Interviewer: A methionine sits in a loop at this site on our target, pyridoxamine 5'-phosphate oxidase from Carnobacteriaceae.

The target sequence is: MNLIETYNGILNENNYLALATSVEGEANVRVVNYYENPAVPGILYIRTKNDKQKVVEFTANPVVAFATIIKSKYEYIRVQNAVIERCMEPLSEEIKLAFTKREPNFSEKNEGTVFFAIHFQSVSVTINPTSPALTVKF

The starting nanobody is: QVQLVESGGGLVQAGGSLRLSCAASGIAVSDNSMAWYRQDPGKQRALVARILLLDITIYDDSVKGRFTISRDNAKNTVHLQMNSLKPEDTAVYYCNAQDQPVNAEYWGQGTQVTVSS

Predicted complex (target, then binder):
Amino acid sequence: MNLIETYNGILNENNYLALATSVEGEANVRVVNYYENPAVPGILYIRTKNDKQKVVEFTANPVVAFATIIKSKYEYIRVQNAVIERCMEPLSEEIKLAFTKREPNFSEKNEGTVFFAIHFQSVSVTINPTSPALTVKF
Amino acid sequence: QVQLVESGGGLVQAGGSLRLSCAASGIAVSDNSMAWYRQDPGKQRALVARILLLDITIYDDSVKGRFTISRDNAKNTVHLQMNSLKPEDTAVYYCNAQDQPVNAEYWGQGTQVTVSS
Repeated sequence: MNLIETYNGILNENNYLALATSVEGEANVRVVNYYENPAVPGILYIRTKNDKQKVVEFTANPVVAFATIIKSKYEYIRVQNAVIERCMEPLSEEIKLAFTKREPNFSEKNEGTVFFAIHFQSVSVTINPTSPALTVKF
Repeated sequence: QVQLVESGGGLVQAGGSLRLSCAASGIAVSDNSMAWYRQDPGKQRALVARILLLDITIYDDSVKGRFTISRDNAKNTVHLQMNSLKPEDTAVYYCNAQDQPVNAEYWGQGTQVTVSS
């Protein structure tokens, strides 16, 4: 009914997404934890070590796609043509709130850790396997 | 060396329009995250609008529907079209570029926008 609330609800009940990259036509995918600030829809945050292959792939081609991992319902979000960007440091308060929402003791002072923002203007929301996906625009 | 030079600010009556321009050198506007920020006296700079790859745009809630960020890749410039201006839009506006791999930001000198009632 309220599509933004449905979007936020699915994100809040999930912790993981499959993040797809493509470099010169070669696809790759991995599961990552994500973090969100419900006040700022259309952005998800991740963190990783700066020496990981995915960081090289993000730099080479920042156009990514993802789907949230289905848990106990058939609800998930899928996004095509998102843009991933490295977060500037020190992190803004908006970004820090996304992490502290899930990790009250969050500290951005982790050696070798880098942070990324995944930006998207719309999502496909699947509520059950028999209904067409709904589009949420931001 | 990266340089950002703003122009287009000035005095305008409420309800009027201005178009800010940011001429960039040393960085390609087509390949980078470009933004406009504003600064009120005694406050930190605040995001007004940002444009990313694939022309994804982000706006502060107070300017949505009134302001439009765009870029002209051929001239290597970024623009902020400001319509339906209000006195509260009065501020110094700054062009911003992020070189994210090296965690560097670049700023222009700022251009004053003054909206009279």

How do they meet?

Designer: Every structure and change in binding here is a prediction, not a measurement. Numbering runs sequentially along each chain, without an antibody scheme. That methionine, target Met88, touches Gln98, Gln100 and Asn103 in the binder's CDR3 loop. The binder's CDR2 loop lays leucines and an isoleucine across target strands bearing Val63, Val83, Glu85 and His119.

Interviewer: What do the binder substitutions Leu52Val and Asn103Phe do?

Designer: Computed binding goes up sharply. Val52 keeps leucine's contacts with target Glu85 and His119 and adds Val83. Phe103 gives up a hydrogen bond to the target's Glu89 backbone and lies along Arg86, Cys87 and Met88. Binder Ser33 replaces Gln100 in bonding to target Glu85. Better nonpolar fit may explain the gain, though neither substitution is isolated. This design becomes the reference, the best so far, on which we build.

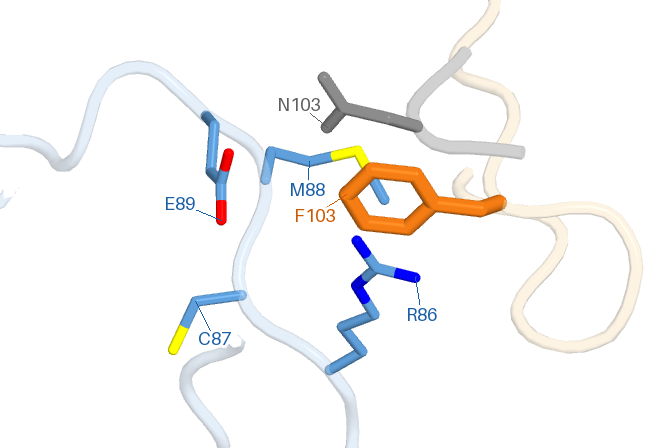
Asn103Phe is shown with the old side chain gray, the new one orange, and target Arg86, Cys87, Met88 and Glu89 blue. These views use one predicted model apiece and draw its polar contacts as dashes; the description keeps to bonds found in a majority of the models.

Interviewer: How about Ser33Asn, Asp55Gly and Glu105Asn?

Designer: That design comes out far behind in the prediction. In the reference, Ser33 bonds to target Glu85, Asp55 grazes target Gln121 and Glu105 touches target Met88. The variant has no reliable modelled placement, so its new contacts are unknown.

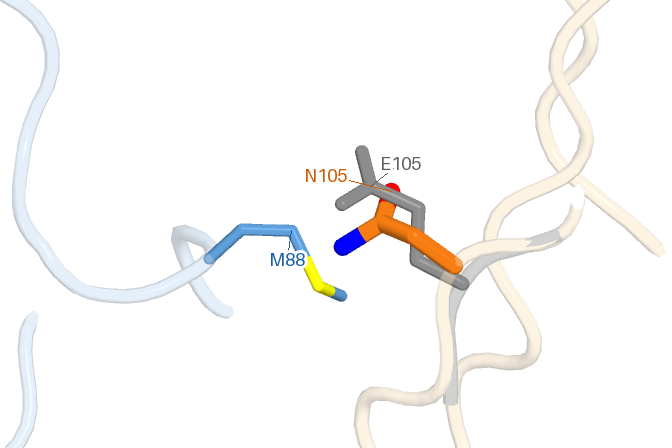
Glu105Asn is overlaid on the reference pose beside target Met88.

Interviewer: And Ser33Thr, Gln98Thr and Phe103Asn?

Designer: Computed binding drops steeply, leaving no dependable pose. Gln98 and Phe103 both rest against target Met88 in the reference, so smaller replacements may leave it poorly covered. Threonine could also disturb the bond to target Glu85.

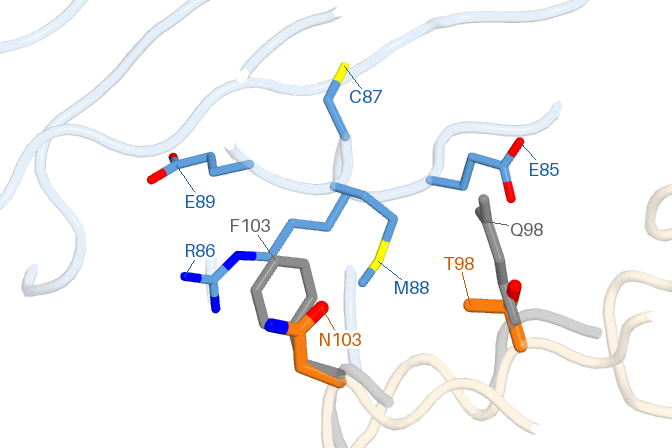
Phe103Asn and Gln98Thr appear with target Glu85 through Glu89.

Interviewer: What happens with Leu53Tyr, Phe103Ile and Glu105Val?

Designer: They are expected to hurt badly. The placement is uncertain, but tyrosine may crowd leucine's spot against target Pro62 and Val83, while the two branched side chains may fit poorly around target Met88.

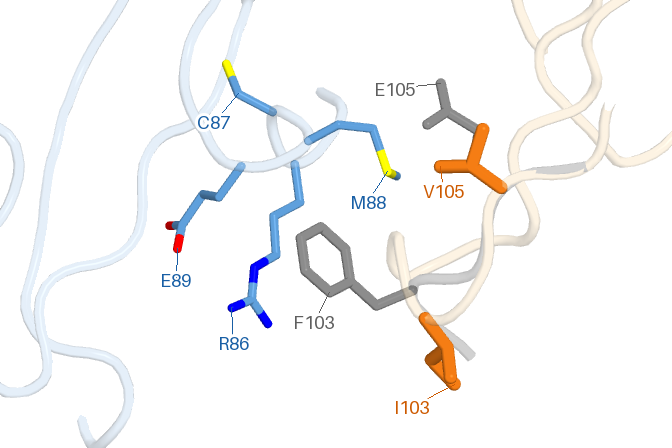
Phe103Ile and Glu105Val are laid onto the reference pose near target Arg86 through Glu89.

Interviewer: Take Ser33Glu, Val52Phe and Gln98Lys.

Designer: Computed binding goes down a long way. With no trustworthy structure, I can only infer that glutamate repels serine's former partner, target Glu85, and that phenylalanine overfills valine's space between target Val83 and His119.

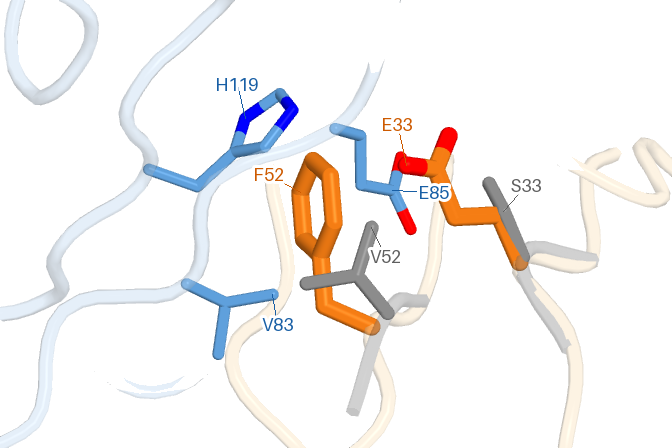
Val52Phe and Ser33Glu are superimposed on the reference pose with target Val83, Glu85 and His119.

Interviewer: What of Asp55Arg and Pro101Lys?

Designer: The pair lands far behind in the prediction. The original residues only brush target Gln121 and Thr59, respectively, and the variant cannot be placed reliably, so contacts don't explain this loss.

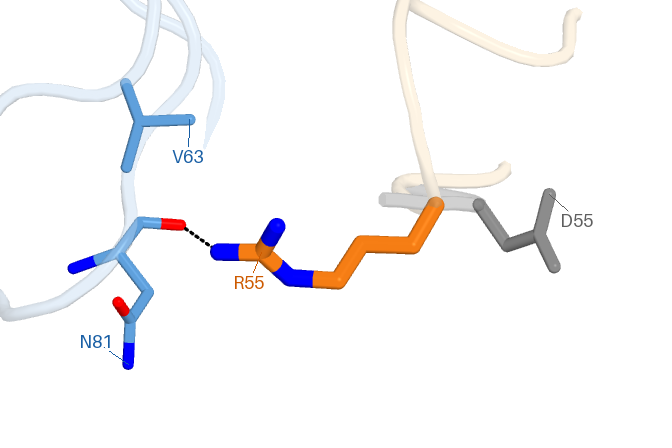
Asp55Arg is drawn with target Val63 and Asn81.

Interviewer: How do Leu54Phe, Ile58Ala and Gln100His fare?

Designer: Predicted binding falls heavily. In the reference, Leu54 meets target Val63, Asn81 and Val83, Ile58 meets target Ile43 and His119, and Gln100 bonds to the target's Arg86 backbone. All three patches change together and no clear pose emerges, so the cause stays open.

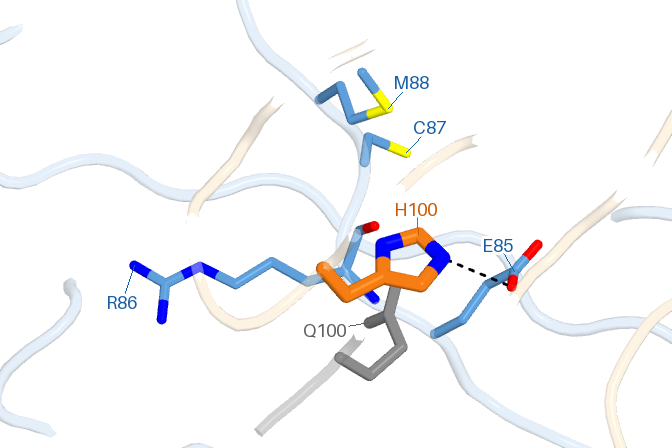
Gln100His is shown beside target Glu85 through Met88.

Interviewer: Suppose we take Ser33Thr with Glu105Arg.

Designer: That is expected to hurt greatly. The new geometry is unresolved, but threonine adds a methyl where serine bonds to target Glu85, and arginine reverses the charge beside target Met88. Either could be responsible.

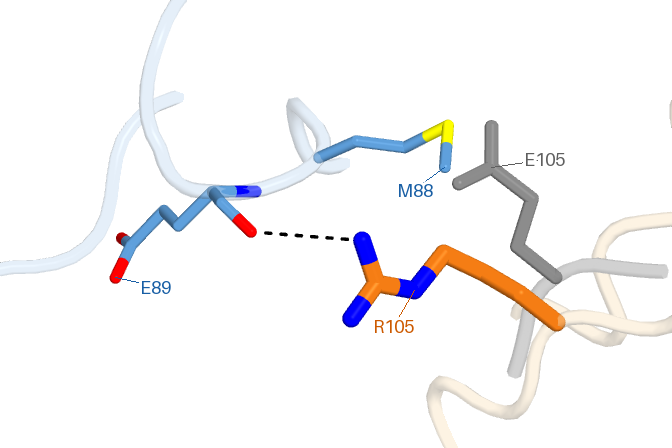
Glu105Arg appears with target Met88 and Glu89.

Interviewer: And Leu53Met, Leu54Phe and Phe103Glu?

Designer: Computed binding plunges, with no credible pose. Both leucines touch target Val83 in the reference, and their replacements reshape that patch. Putting a carboxylate where the ring covers target Met88 is also plausibly costly, since charged groups prefer water.

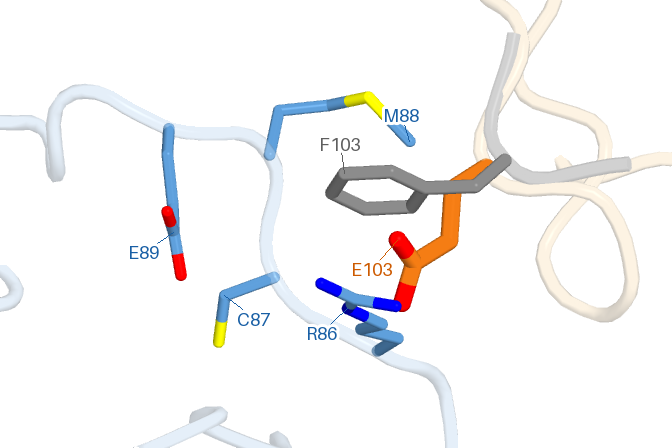
Phe103Glu is overlaid on the reference pose along target Arg86 through Glu89.

Interviewer: What follows from Ile56His, Phe103Asp and Ala104Trp?

Designer: The design trails far behind in the prediction. Ile56 normally nestles against target Val83, His119, Phe120 and Gln121, while Ala104 hardly reaches target Met88. New contacts are uncertain, but polar replacements at 56 and 103 may weaken both hydrophobic patches, and tryptophan may not fit.

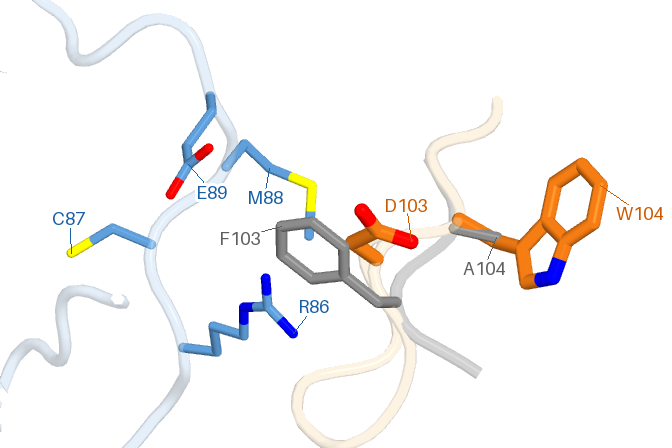
Phe103Asp and Ala104Trp are placed on the reference pose beside target Arg86 through Glu89.

Interviewer: Consider Val52Ala, Thr57Met and Ile58Gln.

Designer: Computed binding goes down markedly, and the binder finds no convincing position. Alanine may lose valine's reach to target Val83, and glutamine brings polarity beside target Ile43. Thr57 only skims target Gln121 in the reference, so its part is unclear.

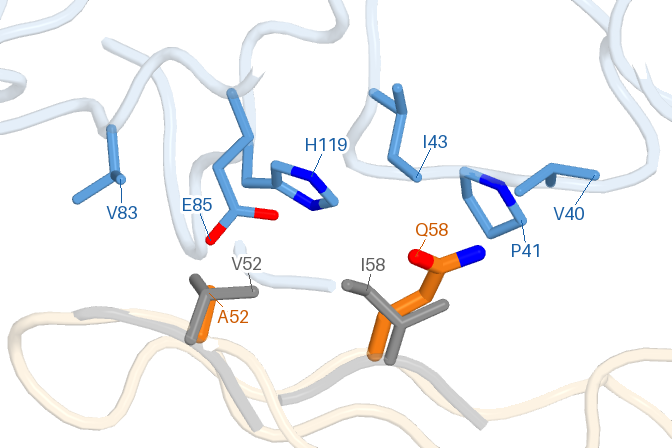
Ile58Gln and Val52Ala are drawn with target residues including Ile43, Val83, Glu85 and His119.

Interviewer: How about Leu53Arg, Ile56Phe and Gln100Arg?

Designer: They are expected to hurt severely. No firm pose shows why, but one arginine replaces leucine against nonpolar target Pro62 and Val83, and the other may repel target Arg86. Phenylalanine could also crowd isoleucine's niche.

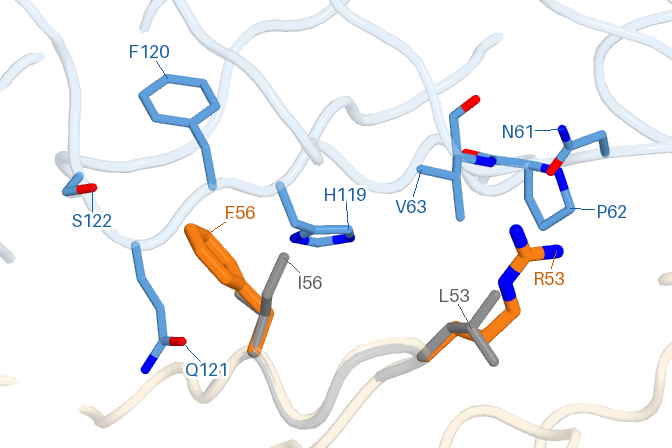
Ile56Phe and Leu53Arg are overlaid on the reference pose with target residues including Pro62, Val63, His119 and Gln121.

Interviewer: What do Val52Ile, Leu53Ala and Leu54Lys give?

Designer: Much weaker computed binding, with the placement in doubt. All three original residues touch target Val83. Enlarging one, shortening another and charging the third probably spoils that shared hydrophobic surface.

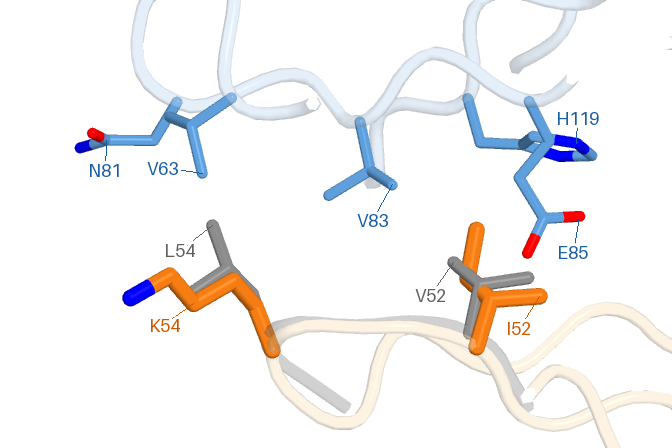
Val52Ile and Leu54Lys appear with target Val63, Asn81, Val83, Glu85 and His119.

Interviewer: And Leu53Arg, Ile56Leu and Phe103Trp?

Designer: The prediction puts this far behind, without a settled structure. Charge beside target Pro62 and Val83 is again a suspect. The other substitutions stay hydrophobic but change shape, and cannot be judged separately.

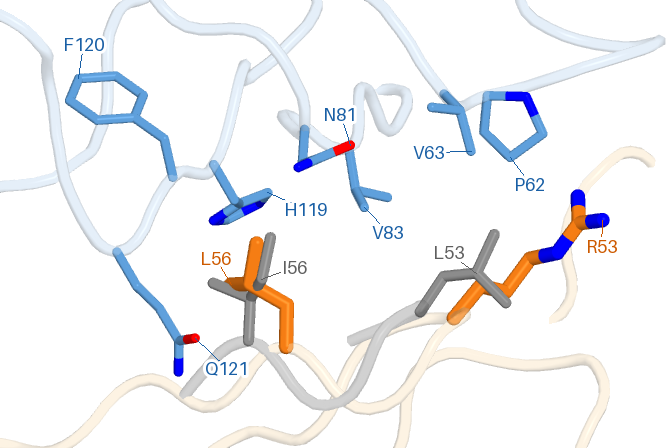
Ile56Leu and Leu53Arg are shown with target residues including Pro62, Val83, His119 and Gln121.

Interviewer: What happens with Val52Leu, Pro101Lys and Phe103Tyr?

Designer: Computed binding goes up, making this the reference. Tyr103 retains the ring's contacts with target Arg86 and Met88 and hydrogen-bonds to the backbone of target Cys87 and Glu89. Lys101 bonds to the backbone of target Thr59, a residue proline only grazes. These bonds may outweigh the losses: position 52 leaves target Val83, and binder Ser33, Ile56 and Ile58 release target Glu85, Phe120 and Ile43, respectively.

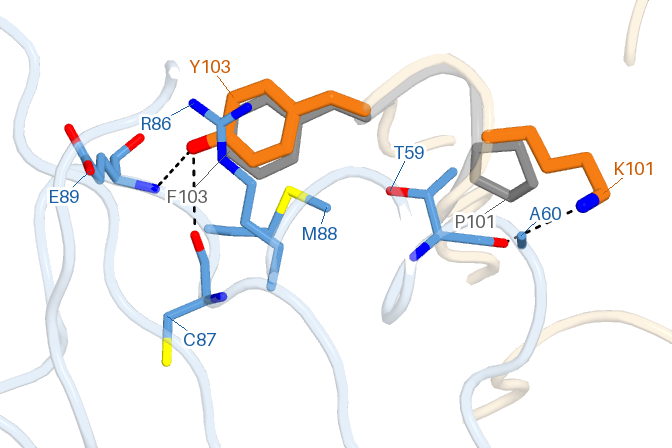
Phe103Tyr and Pro101Lys are drawn with target Thr59, Ala60 and Arg86 through Glu89.

Interviewer: How do Leu52Val, Ile58Ala and Tyr103Phe fare?

Designer: They come out far ahead in the prediction and form the new reference, retaining Lys101. Val52 regains target Val83, Ala58 touches target Ile43 instead of His119, and Phe103 trades tyrosine's hydrogen bonds for close contact along target Arg86, Cys87 and Met88. Ser33 bonds to target Glu85 again, and binder framework residues Tyr37 and Leu47 reach target Glu94, although Leu53 and Leu54 lose target Pro62 and Asn81. Alanine may let the binder settle differently, but it also appears in an earlier losing design and earns no separate credit.

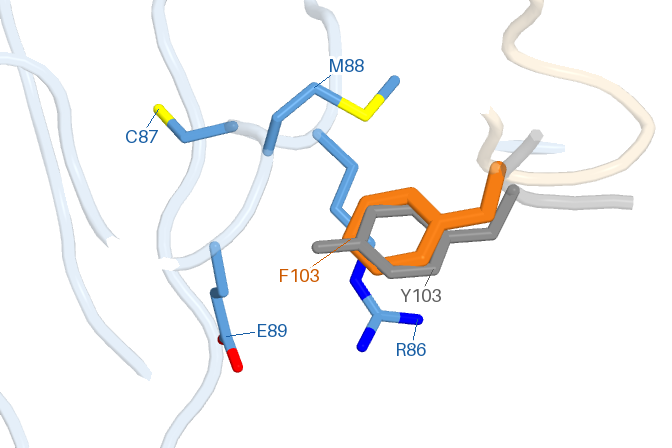
Tyr103Phe is shown against target Arg86 through Glu89.

Interviewer: What about Ser33Arg, Leu54Tyr and Thr57Val?

Designer: Computed binding goes down sharply. Arg33 replaces serine's hydrogen bond with a salt bridge to target Glu85, Tyr54 keeps leucine's contacts with target Val63 and Val83, and binder Arg50 gains target Ile43 and His119. However, Val57 loses the hydrogen bonds that Thr57 makes to target Gln121 in this reference. That loss, or the added bulk, may outweigh the gains.

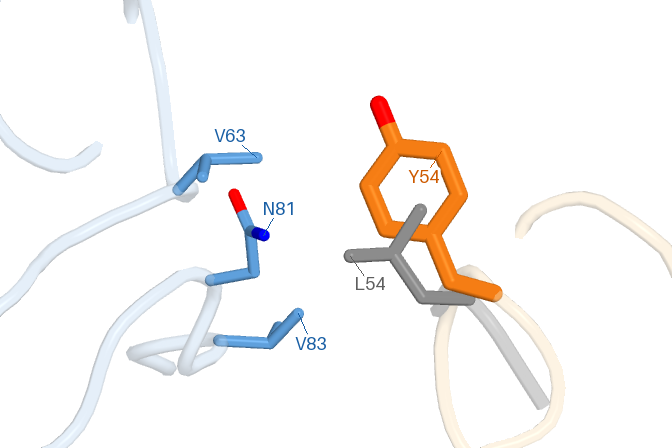
Leu54Tyr appears with target Val63, Asn81 and Val83.

Interviewer: Which design is best overall?

Designer: The one carrying Leu52Val, Ile58Ala, Pro101Lys and Asn103Phe, far ahead of the start in predicted binding.

Its sequence is: QVQLVESGGGLVQAGGSLRLSCAASGIAVSDNSMAWYRQDPGKQRALVARIVLLDITAYDDSVKGRFTISRDNAKNTVHLQMNSLKPEDTAVYYCNAQDQKVFAEYWGQGTQVTVSS

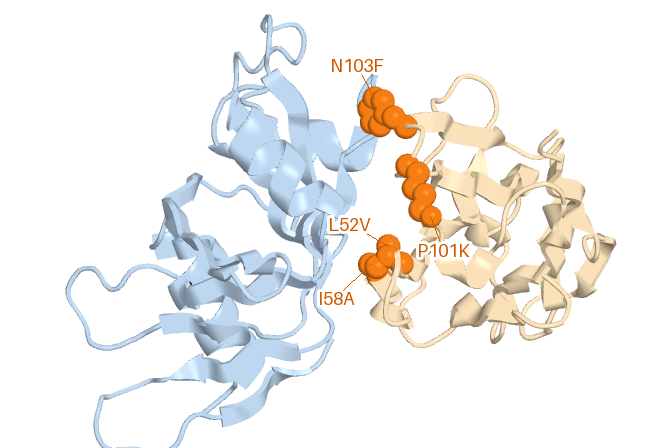
The whole complex shows the target in pale blue and the binder in pale orange, with side chains that differ from the start as orange spheres.

Interviewer: So what does this target want from a binder?

Designer: The predictions favor two hydrophobic patches. One is aliphatic: binder Val52, Leu53, Leu54 and Ile56 around target Val83. The other puts an aromatic ring at 103, phenylalanine in the best design, along target Arg86 to Met88, with binder Gln98 and Glu105 also covering the methionine.

Around these, they favor neutral hydrogen-bonding partners: Ser33 for target Glu85, Thr57 for target Gln121, Gln100 for the target's Arg86 backbone and Tyr37 for target Glu94. Alanine at 58 and lysine at 101 are compatible with that arrangement.

They disfavor designs that put charge or aromatic bulk into the aliphatic patch, remove the ring at 103, or enlarge Ser33. Because every design changes several residues, these preferences describe combinations, and no single substitution is proven.